The target is a DUF2092 domain-containing protein from Hyphomicrobiales.

Target sequence: MLGLLFGAIGLLVAGAPTPAAAQPPAGARADIVDPAAVAAFERMSSYVAGLKTFEIKATYSFDILARNHQTITIDGAGRYLAKRPDRLFADVENDLFGRQYIYDGKTLTVVSKGEKYFAQVAVPATIRETLAEAAAKFAIEIPMADLFDLGTPHSPIHRLQSAFSAGRSEVDGVEADHWAFRTADRDWQVWIRTGDRPVPLKFTLVDRAQPTHPRYSVTLSWIERADIPDSDFTFVPSAEQRRIEIMRIGAAEKGK

Starting nanobody sequence: EVQLVESGGGLVQPGGSLTLSCAASGSIELLIIDAWYRQAPGKKRELVAGITTSGRTRYMDSVKGRFTISRDNAKNSVYLQMNSLRAEDTAVYYCAAGRGGSSLEDMDYWGQGTLVTVSS

Here is the predicted structure of the unmutated complex.
Amino acid sequence: MLGLLFGAIGLLVAGAPTPAAAQPPAGARADIVDPAAVAAFERMSSYVAGLKTFEIKATYSFDILARNHQTITIDGAGRYLAKRPDRLFADVENDLFGRQYIYDGKTLTVVSKGEKYFAQVAVPATIRETLAEAAAKFAIEIPMADLFDLGTPHSPIHRLQSAFSAGRSEVDGVEADHWAFRTADRDWQVWIRTGDRPVPLKFTLVDRAQPTHPRYSVTLSWIERADIPDSDFTFVPSAEQRRIEIMRIGAAEKGK
Amino acid sequence: EVQLVESGGGLVQPGGSLTLSCAASGSIELLIIDAWYRQAPGKKRELVAGITTSGRTRYMDSVKGRFTISRDNAKNSVYLQMNSLRAEDTAVYYCAAGRGGSSLEDMDYWGQGTLVTVSS
């Protein structure tokens, strides 16, 4: 149904659409969709979809609105392991919370690192189906979930309203091409590594559906792995960790 | 230290209305989610309604159209307007506040609860 409206970590997963579409400012040039930007995104998507195993180390930041309406940026770091089709590990930490997500092909475990809790739910047999069900059924938003839509019919490439080059760039000393995109109420940018291994090195998103246009940014370091043992996707609780039950969160009203 | 204090519970007839209030004090600036939960006897605690600092709201399906969550930033207070009350709405209502990324057990602070009884 509707995405998680109250969790900052879910900024990468599309939420429920708002009822009102933004109009361009007066005097703005009309949107364009440059075929070169589409081709670059598709080339990246095909490459990432073909990776059987990978490790990512990430640093990220996102905006929240404090009660006095001041925008506060929260920084964090993450580590991600994937083995297609049915193994996923994510470990994220920031100043607000720390969380692990562990998927072993049948069970998704969510660990709250600071409060020593974990929850487990039965889930489908693939990463992509599990990410979709976790979001829809339990409001569990796993960071970087959009990577698993690349090369599928769910890819944002099918909903582009704008796409163009922002030029050549560099991310942590690695040469990249910088592309700008727009879908619905989201403006997003991807820095794609040049050469024959076109992975995203940086991604930013501005959510125009929210009045403050909050920003999310992540920088990615890709680590090639020949294999990742299944033990890296297995959760064994410590003596201090308590099992809790994740309750379904009621759906927000549908946008109009 | 953060404190959340509920008020406004009581006994009401079916079809009646109540307003619950939750006053927050202390170091609350980064508590970006406010919510109302309820727990009926013998039942699990469930989310009723939530509101963010940006004004986005969420409601459980059974209360949509009957309950309204709102915030008064000048008073550091969150309200739950409950209309068209039913016997099934009888529960202890709790306010909660959190910094985001929360499940039910991850809300950082909880109030003591206020009893709402809907009885003929």
């Amino acid at each position: 149904m509707l995405g998680l409206l109250f969790g900052a970590i879910g900024l990468l997963v599309a939420g429920a659409p708002t009822p009102a579409a933004a109009q361009p400012p007066a005097g703005a040039r009309a949107d364009i969709v440059d075929p070169a930007a589409v081709a670059a995104f598709e080339r990246m998507s095909s490459y990432v979809a073909g990776l059987k195993t990978f490790e990512i180390k990430a640093t990220y930041s996102f905006d929240i609105l404090a009660r006095n309406h001041q925008t506060i940026t929260i920084d964090g770091a993450g580590r991600y392991l994937a083995k297609r089709p049915d193994r996923l590990f994510a470990d994220v930490e920031n100043d607000l919370f720390g969380r692990q997500y562990i998927y072993d092909g049948k069970t998704l475990t969510v660990v709250s690192k600071g409060e020593k809790y974990f929850a487990q739910v039965a889930v489908p047999a693939t990463i992509r189906e599990t990410l979709a069900e976790a979001a829809a059924k339990f409001a569990i938003e796993i960071p970087m979930a959009d990577l698993f839509d690349l090369g599928t019919p769910h890819s944002p490439i099918h909903r582009l309203q704008s796409a163009f080059s922002a030029g050549r760039s560099e991310v942590d000393g690695v040469e990249a091409d910088h592309w700008a995109f727009r879908t619905a109420d989201r403006d997003w940018q991807v820095w794609i590594r040049t050469g024959d291994r076109p992975v995203p090195l940086k991604f930013t998103l501005v959510d125009r559906a929210q009045p403050t246009h909050p920003r999310y940014s992540v920088t990615l370091s890709w680590i090639e792995r020949a294999d990742i043992p299944d033990s890296d996707f297995t959760f064994v609780p410590s003596a201090e960790q308590r099992r809790i039950e994740i309750m379904r969160i009621g759906a927000a009203e549908k946008g109009k | 230290e953060v404190q959340l204090v509920e008020s406004g519970g009581g006994l009401v007839q079916p079809g009646g209305s109540l307003t619950l209030s939750c006053a927050a004090s202390g170091s609350i600036e980064l508590l970006i989610i406010d919510a109302w939960y309820r727990q009926a006897p013998g039942k699990k605690r469930e989310l009723v309604a939530g509101i963010t600092t940006s004004g986005r709201t969420r409601y459980m399906d059974s209360v949509k159209g009957r309950f309204t969550i709102s915030r008064d930033n000048a008073k550091n207070s969150v309200y739950l307007q409950m209309n068209s009350l039913r016997a099934e709405d009888t529960a202890v209502y709790y306010c909660a506040a959190g910094r985001g990324g929360s499940s039910l057990e991850d809300m950082d602070y909880w109030g003591q609860g206020t009893l709402v009884t809907v009885s003929s």

None of these binders was made or assayed, so every structure and binding effect is a prediction.

## Variant 1: Positions 53 and 54

T53W/S54I, in the binder's CDR2, weakens predicted binding. T53 hydrogen-bonds to the backbone of target L65 and fits against L65, A66 and R67, while binder S54 makes little contact. The variant cannot be placed reliably on the target. Tryptophan may be too large for threonine's niche, but the two mutations are not separated.

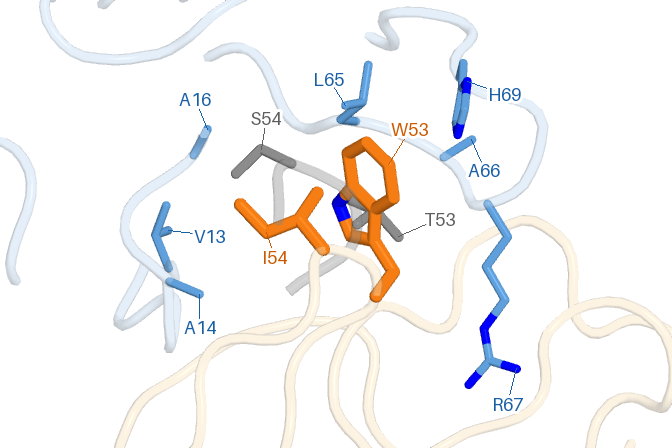
T53W/S54I near target L65, A66 and R67, with old side chains gray, new ones orange and target residues blue. Throughout, dashed lines are the polar contacts of just the one model drawn; only those that persist from model to model count as bonds in the text.

## Variant 2: Positions 53 and 102

With T53F/S102P, predicted binding is again weaker, and the binding geometry uncertain. S102, in CDR3, only grazed target R99. Both variants so far replace the threonine hydroxyl with an aromatic ring, suggesting that its hydrogen bond or small size matters, although proline could also distort CDR3.

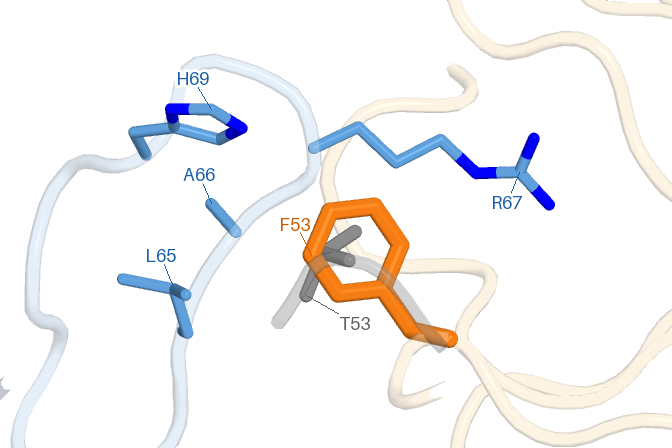
T53F beside target L65, A66, R67 and H69.

## Variant 3: Positions 33, 59, 99 and 103

I33M/Y59M/R99M/S103Y leaves predicted binding about the same. The binder shifts, M33 meets target L12, and M99 rests on target L96 as the arginine did. Binder M59 and Y103 make little or no contact. The starting sequence remains the working design.

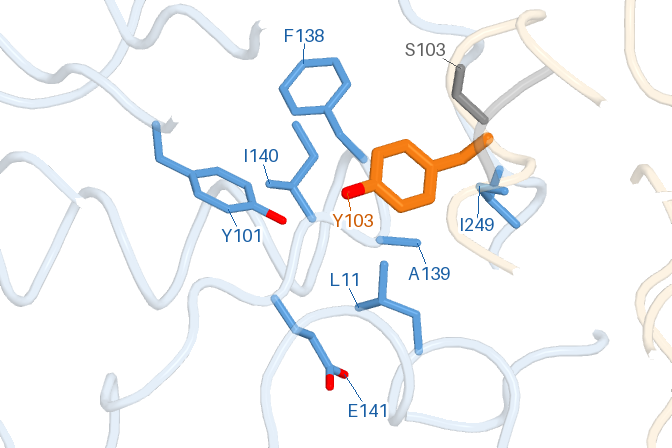
S103Y with target F138, A139, I140 and E141.

## Variant 4: Position 100

Predicted binding is essentially unchanged by G100I, which is not kept. Glycine only brushed target F97, whereas isoleucine reaches target F62 and I64. However, the binder moves, separating its I32, K44 and R56 from target I64, E245 and Q210, respectively. The gains and losses plausibly cancel.

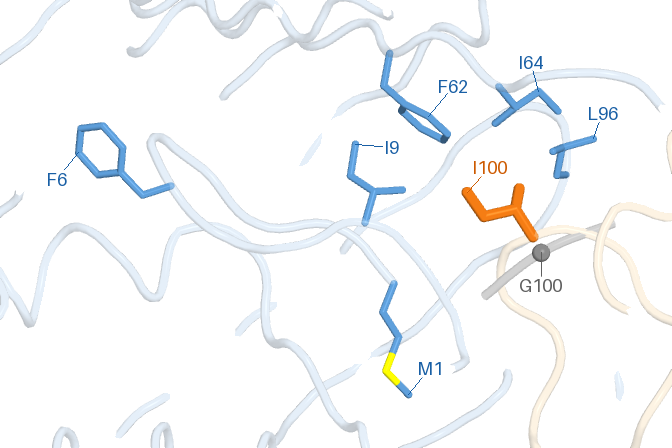
G100I near target F62, I64 and L96.

## Variant 5: Positions 54 and 56

S54Y/R56N makes predicted binding much stronger. In a shifted pose, Y54 lies against target L65, Q210 and P214, where serine had hardly any contact. N56 hydrogen-bonds to target Q210, which arginine only leaned on. The ring probably buries nonpolar surface while the amide supplies a polar match, though their shares are unknown. Both enter the working design.

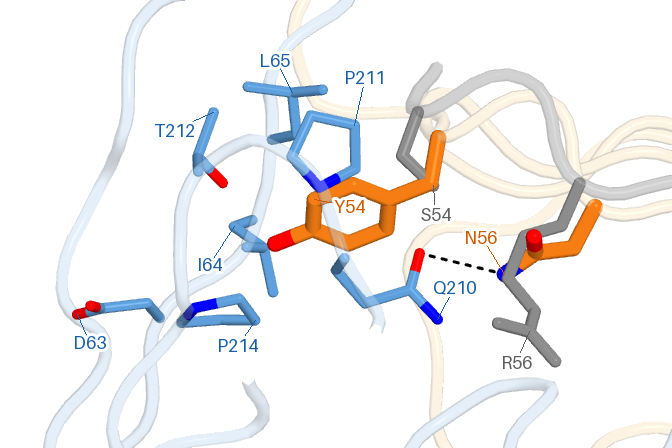
S54Y/R56N with target L65, Q210 and P214.

## Variant 6: Positions 34 and 108

Predicted binding is much weaker with D34Q/D108Y, and no dependable pose emerges. Binder D34 formed a salt bridge with target R67, which neutral glutamine cannot reproduce. Binder D108 sat near the like charge of target E115, so removing its charge seems less likely to hurt. The lost bridge is the likelier, though unproven, cause.

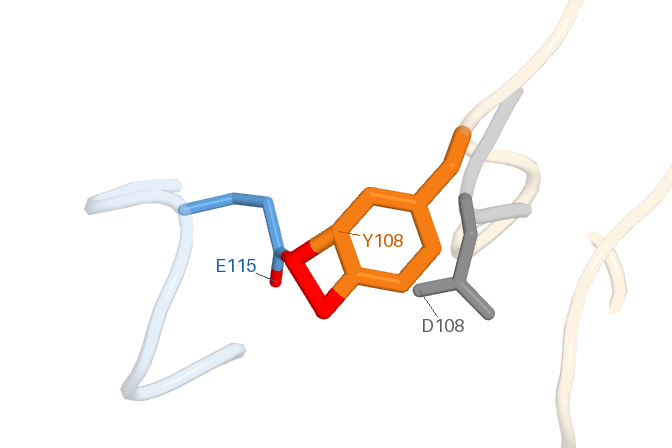
D108Y beside target E115.

## Variant 7: Positions 31, 99, 104 and 108

L31I/R99L/L104P/D108R gives weaker predicted binding. R108 gains a salt bridge to target E115 and a hydrogen bond to the target L96 backbone, and I31 keeps the backbone bond to target R67. However, binder L99 loses arginine's bond to L96, and P104 only skims target I249. The binder also shifts, and its K44, R58 and D106 lose contacts with target E245, I249 and S112. These losses may outweigh the new charge pair.

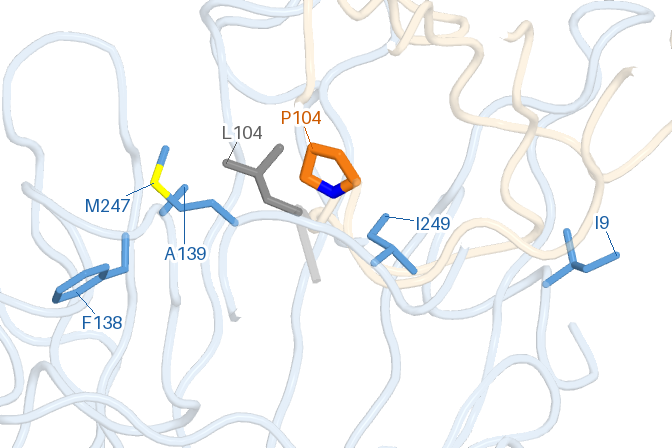
L104P near target M247 and I249.

## Variant 8: Position 29

E29L, in CDR1, strengthens predicted binding and joins the working design. The hydrogen bond to target R67 survives, since it runs from backbone to backbone, and leucine adds contact with target N68. That extra packing may explain the gain, which comes even though binder D106 loses its hydrogen bond to target S112.

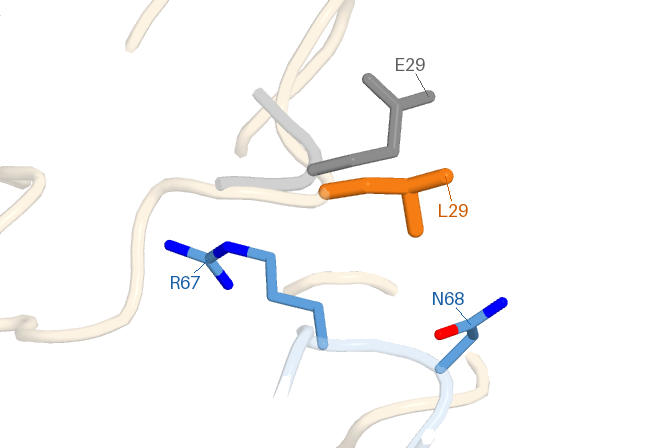
E29L beside target R67 and N68.

## Variant 9: Position 105

Predicted binding is stronger with E105F, which is also kept. Glutamate scarcely reached target I244, but phenylalanine settles against V110, I244 and I246. This hydrophobic patch likely suits a ring better than a charge, which is costly to remove from water. The pose also adjusts, and binder S102 gains a hydrogen bond to the backbone of target E141.

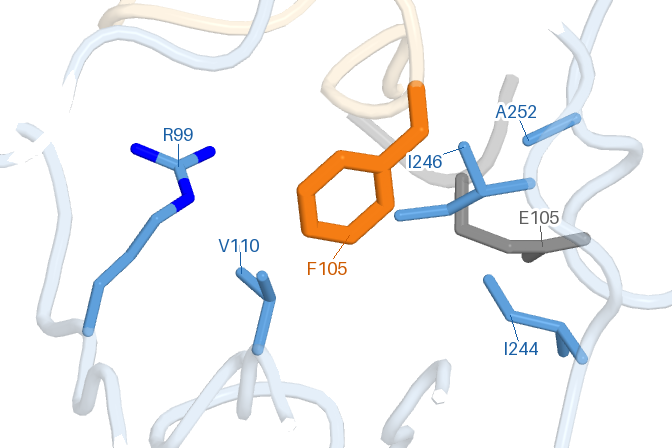
E105F with target V110, I244 and I246, the old binder overlaid on the new pose.

## Variant 10: Position 54

Y54R weakens predicted binding. As the binder shifts, arginine retains contact with target L65 and P214 and hydrogen-bonds to T212 and the backbones of D63 and P211, but gives up tyrosine's packing against Q210. The new bonds may not repay the cost of partly burying a flexible, charged side chain.

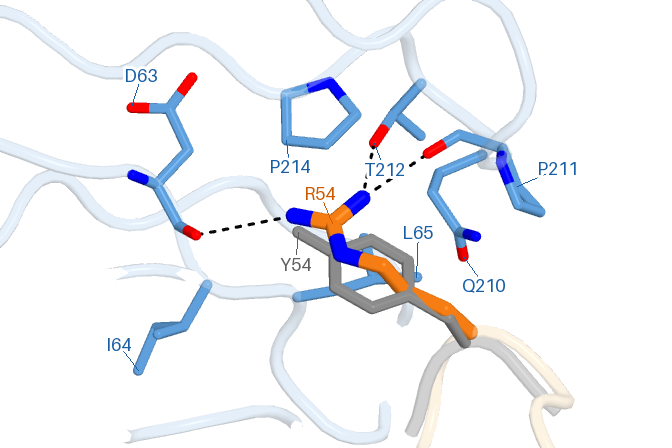
Y54R among target D63, L65, P211, T212 and P214.

## Variant 11: Positions 32, 33, 52 and 102

I32V/I33Y/T52D/S102L yields stronger predicted binding, and all four mutations carry forward. The contacts do not readily explain why. Binder V32 and Y33 touch the target only lightly, and L102 loses serine's hydrogen bonds to target Y101 and E141. In the shifted pose, D52 meets target L11 instead of L12, and binder R58 gains a hydrogen bond to the target A136 backbone. No single mutation can be credited.

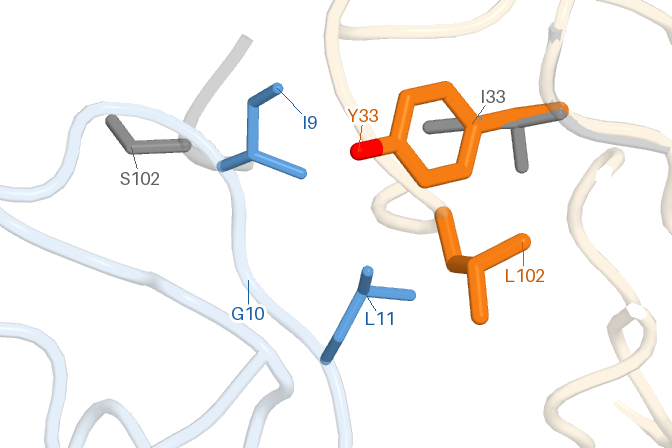
S102L and I33Y with target I9, G10 and L11, the old binder overlaid on the new pose.

## Variant 12: Positions 52 and 54

With D52S/Y54S, predicted binding is weaker. S52 loses contact with target L11. S54 hydrogen-bonds to target Q210 but no longer covers L65 and P214, and binder N56 loses its own bond to Q210. This fits a role for the large ring at 54, though position 52 may contribute.

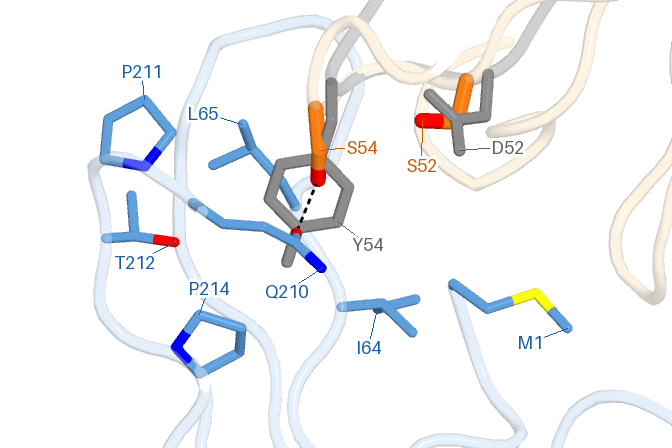
D52S/Y54S near target L65, Q210 and P214.

## Variant 13: Position 59

Y59F makes no appreciable difference to predicted binding and is not adopted. Neither ring holds a lasting contact with the target, so removing the hydroxyl probably leaves the interface undisturbed.

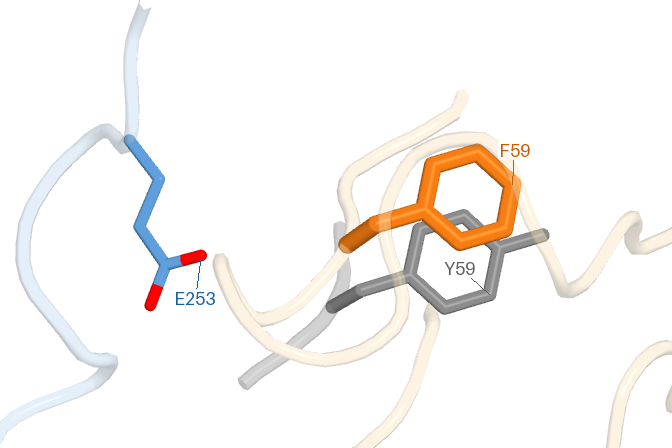
Y59F with target E253.

## Variant 14: Positions 54 and 106

Predicted binding weakens with Y54L/D106W. L54 keeps target L65 and Q210 but trades P214 for P211 and T212. W106 replaces a salt bridge to target R99 with broad packing that includes target R99, V110 and I244. The binder shifts and gains contacts with target M247 and I249, while its R58 loses the bond to target A136 and its F105 leaves target R99. The added packing apparently cannot offset the losses.

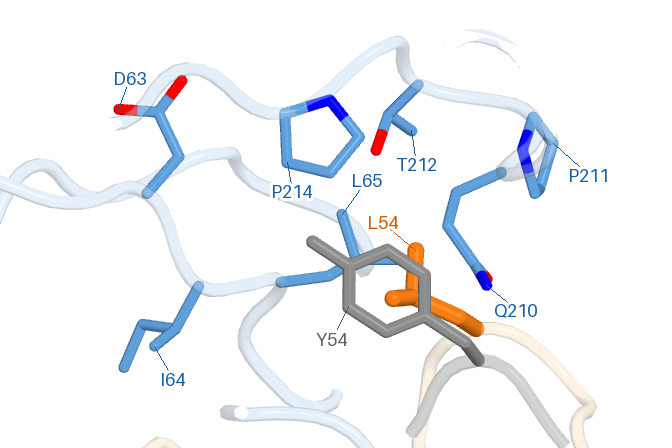
Y54L beside target L65, Q210, P211 and T212.

## Variant 15: Positions 29, 33, 56 and 99

L29Y/Y33L/N56L/R99W makes predicted binding much weaker. Binder Y29 and W99 preserve their predecessors' contacts, W99 adds target F97, and L33 gives up only light touches. L56 loses asparagine's hydrogen bond to target Q210 and its contact with L11, while binder R58 loses its bond to target A136. These losses are plausible causes, but new contacts form elsewhere, and no mutation is isolated.

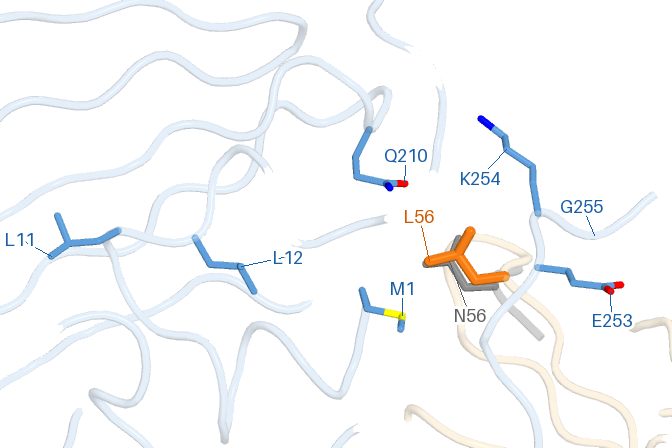
N56L near target L11, L12 and Q210.

## Variant 16: Positions 54 and 106

Y54L/D106E results in weaker predicted binding. Leucine again exchanges target P214 for P211 and T212. E106 keeps the negative charge yet loses the salt bridge to target R99, suggesting that length matters too. Since variant 14 shares Y54L, that mutation could also account for both declines.

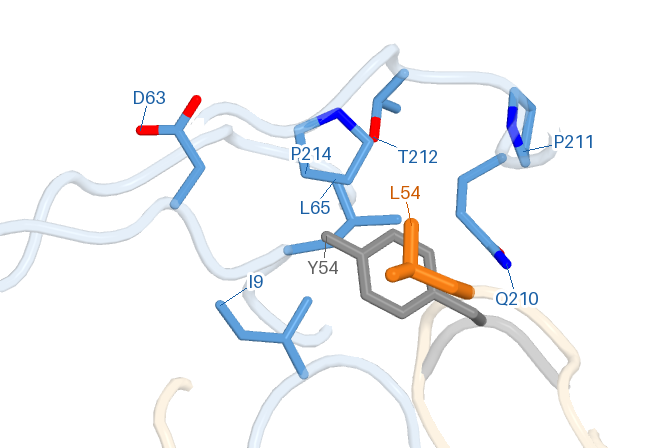
Y54L with target L65, P211, T212 and P214.

## What the predictions favor

The best design is variant 11, carrying E29L/I32V/I33Y/T52D/S54Y/R56N/S102L/E105F. Its predicted binding is much stronger than that of the starting nanobody, and its interface is modelled with confidence.

Final sequence: EVQLVESGGGLVQPGGSLTLSCAASGSILLLVYDAWYRQAPGKKRELVAGIDTYGNTRYMDSVKGRFTISRDNAKNSVYLQMNSLRAEDTAVYYCAAGRGGLSLFDMDYWGQGTLVTVSS

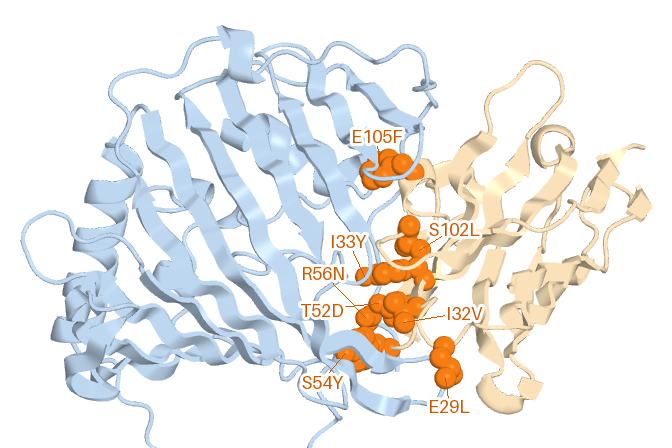
The final complex, with the target pale blue, the binder pale orange and side chains that differ from the start as orange spheres.

The predictions favor a polar anchor around target R67: backbone hydrogen bonds from binder positions 28, 29 and 31, a salt bridge from D34, and the small T53 bonding to the nearby target L65 backbone. Binder N56, R58 and D106 add polar links to target Q210, the A135 and A136 backbones, and R99, respectively.

The clearest side-chain preferences come from single mutations: leucine at 29 against target N68, phenylalanine at 105 on target V110, I244 and I246, and tyrosine over arginine at 54 across target L65, Q210 and P214.

Beyond keeping Y54, the predictions argue against aromatic residues at 53, a neutral residue at 34, leucine at 56 and replacing D106, although each of these was tried only alongside other mutations. Overall, they favor added hydrophobic contact that leaves the polar anchors in place.